The target is a cupin type-2 domain-containing protein from Bradyrhizobium.

Target sequence: MKWCLGVLIAGVLISAASAQDSPFRKELKRADLSGTNMEVITSINEIKPGDSSALHVHHGEESFYVVSGGTIELPDGKQVPFPTGTTGINRRDVPHGAFKVVGDKPIVYLSTHIVDKGVPLYDTPK

Starting nanobody, numbered sequentially along the chain: QVQLVESGGGLVQVGGSLRLSCVVSGSTFAISDIGWYRQAPGKRREMVADINFLGYAAYAGSVKGRFTISRDNAKKTSYLQMNNVKPEDTGVYYCRLDSFGDYWGQGTQVTVSS

The two are predicted to dock like this:
């Protein structure tokens, strides 16, 4: 009796991004922040309809600008516009993300992280 | 088109409590971050608290544990609950909406009396 079928745990591989901690983020630039023990990381992010951004934190600030907007579904199930030109700052250790892209086009946003060197860029909220 | 109106300021005794409100008119409140800032005479405007559209908050160290920011998306309103106030909390409190631009209210005065 073979009970160890390779159950494809094709579950969501949320932790998959090895060097970058997100499957949607492509790093564009990285440099030390002069005079500190921090670094500056600029990335482009693309999240397609049906994909979700996981709830996470960074150990520093993240500035973002939505290059190509769309519609998102919030954790309470409400669907809201997330328009081109939306900006914000995700503060050090404040949970954010936690939205699903819906509709018919990806959301693309530019992000710049100013974060502590030597730790993972993405971390799980406590 | 976007307008922010603060209310609830006034005189409060040291150790007392006060609740500020910020009503936002405009179409994008649900995706916007809301912040409260304050300015004492002769000082720079400083962040007090903000809350993202998911409801997670950040606080200035000087108010952490005493102030609580919240939001009611149905009423397009943010609240700042100020507890155990101190003389250094005196100043004009401004609401800020961070969305497609940088929008500020006109401010509401808080005066902490000993």

All structures and binding outcomes here are computed, not measured.

Problem 1. Do the binder swaps D33→I and F100→Q improve binding over the starting design?

Solution. Yes, predicted binding goes up, and this variant becomes the reference. In CDR3, F100 lay against target P83, G85 and T86. Q100 keeps the first two and hydrogen-bonds to the target's T84 backbone, so a polar tip seems to suit this loop. Position 33, in CDR1, only grazes target I89 either way. Neither swap can be credited alone.

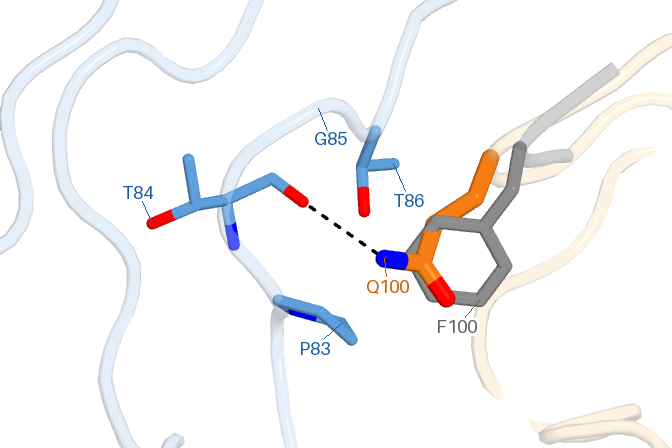
F100→Q beside target P83, T84, G85 and T86, with the old side chain gray, the new one orange and target residues blue. Here and below, any dashes link polar atoms that lie close in one sampled model; the discussion ignores those that don't recur across predictions.

Problem 2. Characterise the effect of T28→N on binding.

Solution. Neutral: predicted binding is about unchanged, and the reference stays. T28, in CDR1, has no lasting contact, while N28 hydrogen-bonds to the target's P81 backbone. That bond may merely replace one to water.

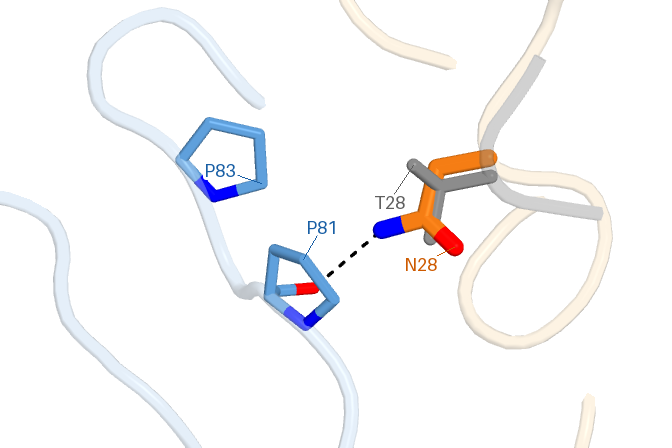
T28→N with target P81 and P83.

Problem 3. Claim: N52→H with F53→E beats the reference. Agree or disagree?

Solution. Disagree; predicted binding is far worse. In the reference's CDR2, N52 hydrogen-bonds to the target's P95 backbone and F53 rests on target L74. The variant cannot be placed reliably, so its contacts are unknown. A bulkier ring at 52 or a charge beside a leucine could be responsible.

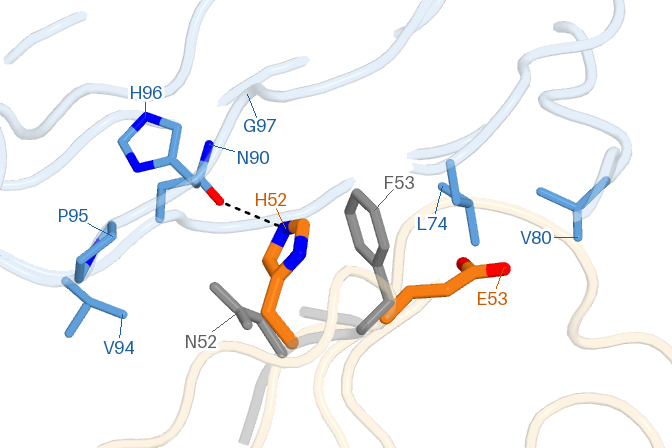
N52→H and F53→E with target L74, V94, P95 and H96.

Problem 4. Assess whether I31→M with A58→P is likely to gain or lose affinity.

Solution. It is predicted to lose affinity. In CDR1, M31 meets target I72 and F82 just as I31 does. In CDR2, A58 skims target R91 and V94, whereas P58 presses on V94. Binder D50 loses its packing against target R91, which binder R96 now approaches. That disturbance may contribute, but the swaps are not separated.

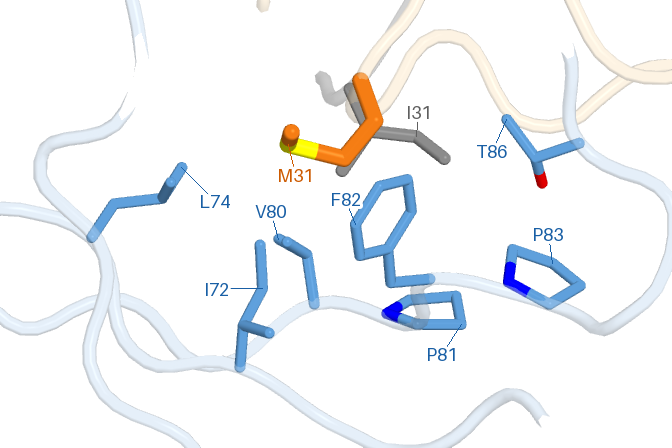
I31→M with target I72, V80 and F82.

Problem 5. How would L54→N change the interaction?

Solution. It is predicted to strengthen it, and N54 joins the reference. In CDR2, L54 touches target P75, H96 and A98. N54 sits against target L55 and A98 and hydrogen-bonds to the backbone of G97 and A98, while binder F53 gains target F99. The amide probably satisfies loop backbone groups that leucine can only cover.

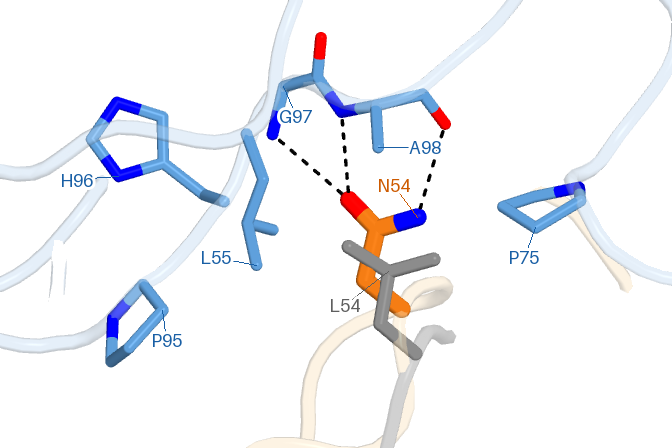
L54→N with target L55, P75, G97 and A98.

Problem 6. Is I33→L with N54→M better than, worse than or the same as the reference?

Solution. Far worse, the prediction says. Position 33 stays marginal near target I89. M54 touches target P75 and A98 but gives up both backbone hydrogen bonds, the likelier cost. Binder F53 also loses target F99 and binder Q100 loses target G85, although binder I31 gains target V80.

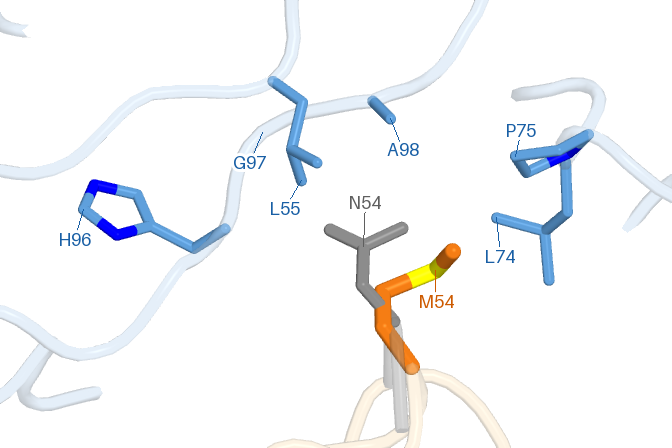
N54→M with target P75, G97 and A98.

Problem 7. Do D50→Q and A57→G improve binding?

Solution. No, predicted binding stays about the same, and the reference stands. In CDR2, D50 forms a salt bridge with target R91. Q50 substitutes hydrogen bonds to R91 and the target's I89 backbone, which may compensate. Position 57 only brushes target V94 before and after.

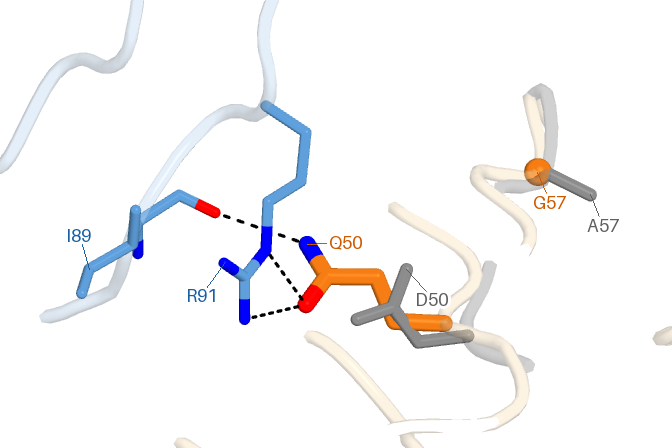
D50→Q and A57→G with target I89 and R91.

Problem 8. Characterise the effect of Y56→F with S99→D.

Solution. Neutral in the prediction, so neither is kept. In CDR2, F56 covers target L55 and P95 as tyrosine does, suggesting the hydroxyl is dispensable. In CDR3, D99 retains serine's backbone-to-backbone hydrogen bond with target T87, which needs no particular side chain.

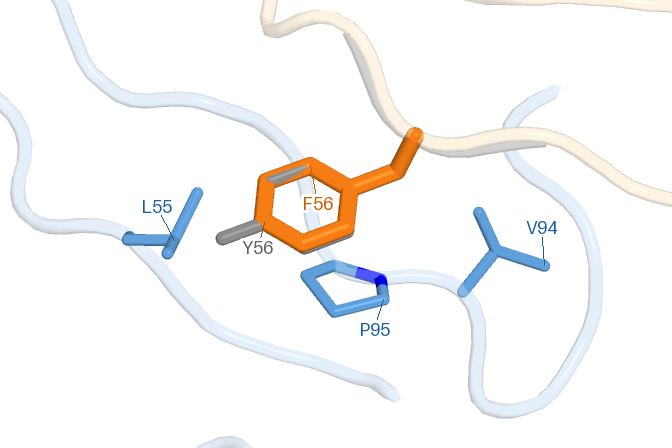
Y56→F with target L55, V94 and P95.

Problem 9. Claim: F53→M with D98→E beats the reference. Agree or disagree?

Solution. Agree, it is predicted to bind better, and both swaps enter the reference. M53 keeps phenylalanine's contacts with target L74 and F99 and adds I72, perhaps because a flexible chain fits these hydrophobic strand residues more closely. In CDR3, D98 only skirts target T87, G88 and I89, while the longer E98 hydrogen-bonds to the I89 backbone. Either swap or both could supply the gain.

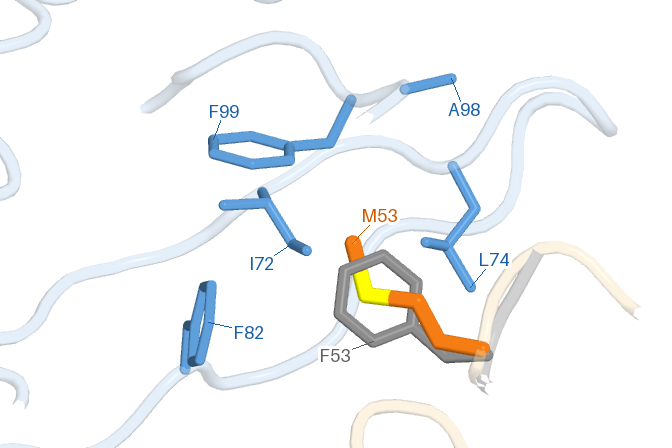
F53→M with target I72, L74 and F99.

Problem 10. Is N54→M with E98→Y likely to gain or lose affinity?

Solution. A large loss is predicted. M54 again forfeits the hydrogen bonds to target G97 and A98. Y98 drops the bond to target I89 and hardly meets T87 and G88. Both swaps remove backbone anchors, and scattered new contacts elsewhere apparently cannot replace them.

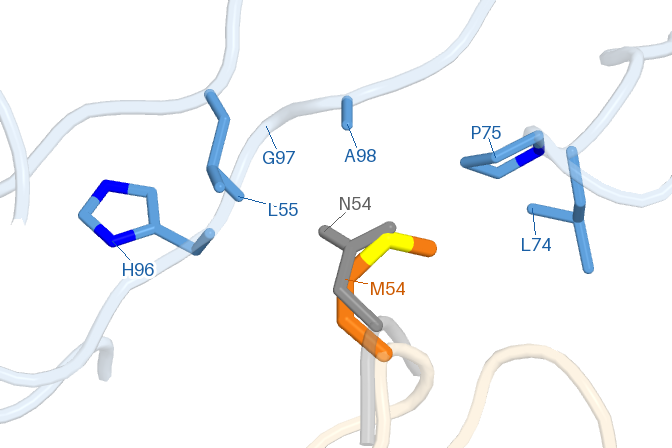
N54→M with target L55, P75, G97 and A98.

Problem 11. How would N52→S with S99→T change the interaction?

Solution. It is predicted to weaken it greatly. Yet S52 still bonds to the target's P95 backbone, and T99 still pairs with target T87. The swapped residues' contacts do not explain the drop. Binder M53 does lose target I72 and L74, hinting that CDR2 has shifted.

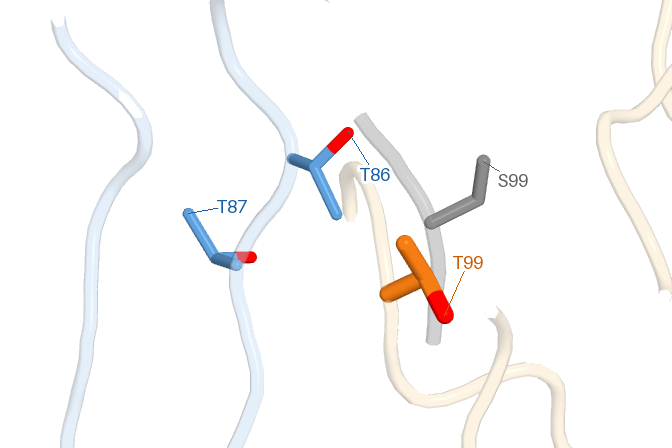
S99→T with target T86 and T87.

Problem 12. Is Y56→G better, worse or the same for binding?

Solution. About the same in the model, so Y56 stays. Its ring covers target L55 and P95, while glycine scarcely reaches V94 and P95. The ring may contribute little, or new contacts may offset its loss: binder T28 meets target P81, and binder N54 meets target H96.

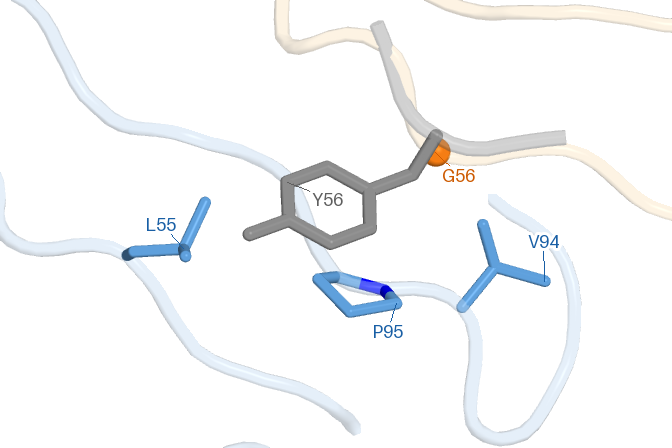
Y56→G with target L55, V94 and P95.

Problem 13. Does N52→W improve binding?

Solution. No, predicted binding is far worse. W52 trades the bond to the target's P95 backbone for a hydrogen bond to N90 and contact with V94. Binder M47 and D50 lose their packing on target R91, and binder N54 leaves target L55. The large ring probably pushes its neighbours out of place.

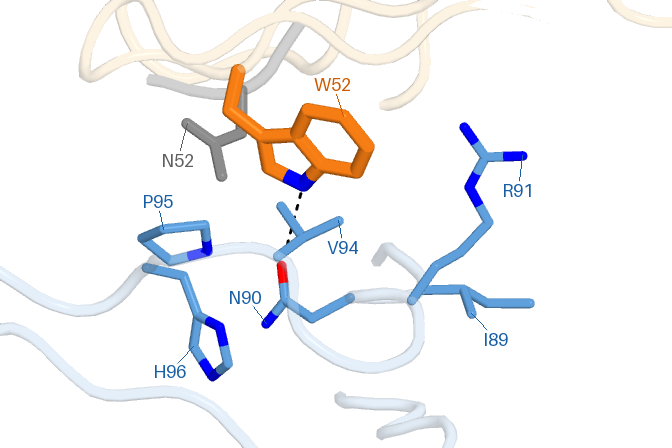
N52→W with target N90, R91, V94 and P95.

Problem 14. Characterise the effect of D50→E.

Solution. Neutral: predicted binding holds, and D50 stays. E50 preserves the packing and salt bridge with target R91, so the extra length seems tolerable. Binder M47 loses R91 and binder R96 draws near it, without evident net cost.

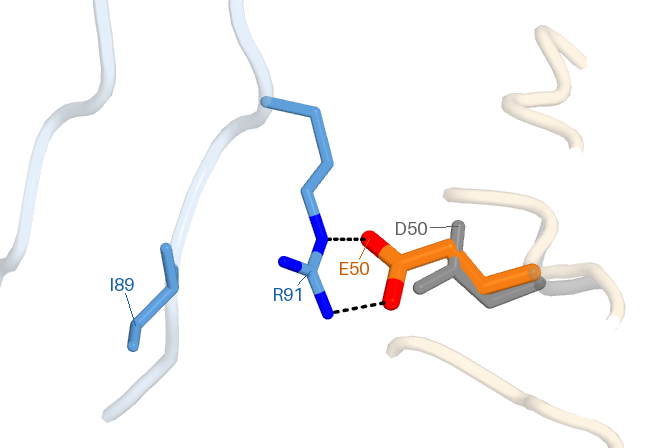
D50→E with target I89 and R91.

Problem 15. Claim: D50→Y with M53→I beats the reference. Agree or disagree?

Solution. Disagree; it is predicted to bind worse. Y50 leans on target R91 and bonds to the I89 backbone but lacks the salt bridge. The shorter, branched I53 loses target I72 and F99 and only grazes L74. Since step 7 tolerates losing the salt bridge, the lost hydrophobic contact is the stronger suspect, though it is not isolated.

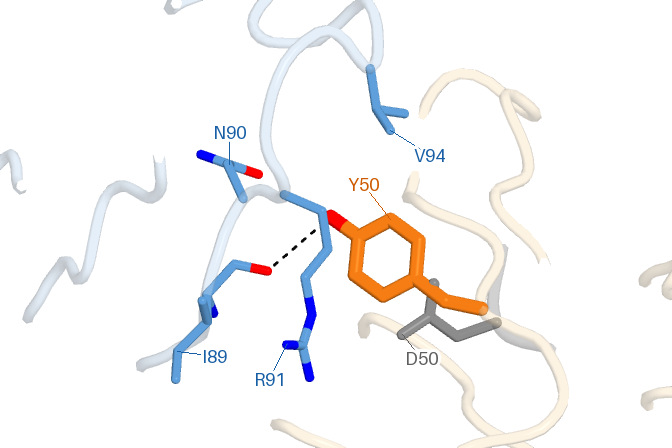
D50→Y with target I89, N90 and R91.

Problem 16. Is N54→D with E98→D likely to gain or lose affinity?

Solution. The prediction is a loss. D54 retains the hydrogen bonds to target G97 and A98, while its packing moves from L55 and A98 to L55 and H96. D98 no longer bonds to the target's I89 backbone. That missing bond, or the cost of burying a charge at 54, may account for the result.

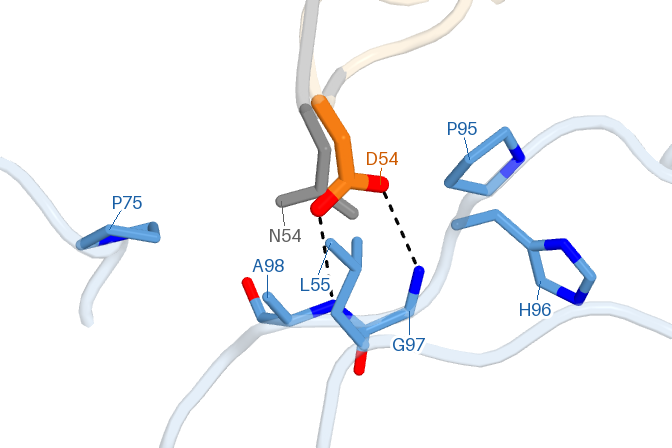
N54→D with target L55, H96, G97 and A98.

Problem 17. How would N52→W with Y56→W change the interaction?

Solution. It is predicted to weaken it greatly. No dependable placement emerges, so the fate of the reference's contacts with target P95 and L55 is unknown. W52 alone causes a large predicted loss in step 13, so little can be concluded about W56.

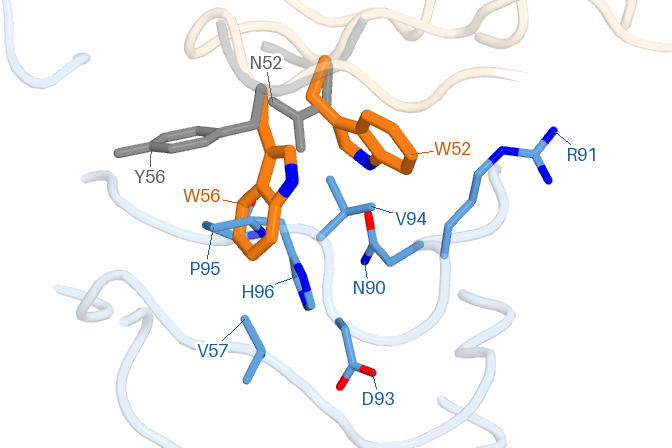
N52→W and Y56→W laid onto the reference's pose, with target N90, R91, V94 and P95.

The best design overall comes from step 9 and carries D33→I, F53→M, L54→N, D98→E and F100→Q. It is predicted to bind far better than the start, with a confidently modelled interface.

Final sequence: QVQLVESGGGLVQVGGSLRLSCVVSGSTFAISIIGWYRQAPGKRREMVADINMNGYAAYAGSVKGRFTISRDNAKKTSYLQMNNVKPEDTGVYYCRLESQGDYWGQGTQVTVSS

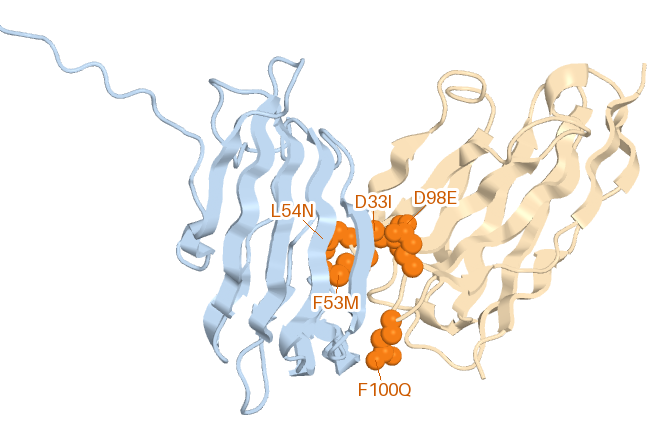
The final complex, with the target pale blue, the binder pale orange and side chains that differ from the start as orange spheres.

For this target, the predictions favor polar groups that meet its backbone, alongside a well-fitted hydrophobic patch. In CDR2, they favor N52 at target P95 and N54 at target G97 and A98, the latter being the only gain traced to a single swap. Binder I31 and a flexible M53 together cover target I72, L74, F82 and F99. In CDR3, they favor a long E98 reaching target I89, backbone pairing from position 99 to target T87, and Q100 at target T84, though E98, Q100 and M53 each arrive with a second swap.

Facing target R91, binder position 50 accepts D or E, and apparently Q. Position 56 tolerates even glycine, and an added hydrogen bond at 28 brings no predicted gain. The predictions argue against bulk at 52 and hydrophobic side chains at 54. With less certainty, because the swaps come in pairs, they also disfavor serine at 52, a charged or branched residue at 53, aspartate at 54, and side chains at 98 that miss the target's backbone.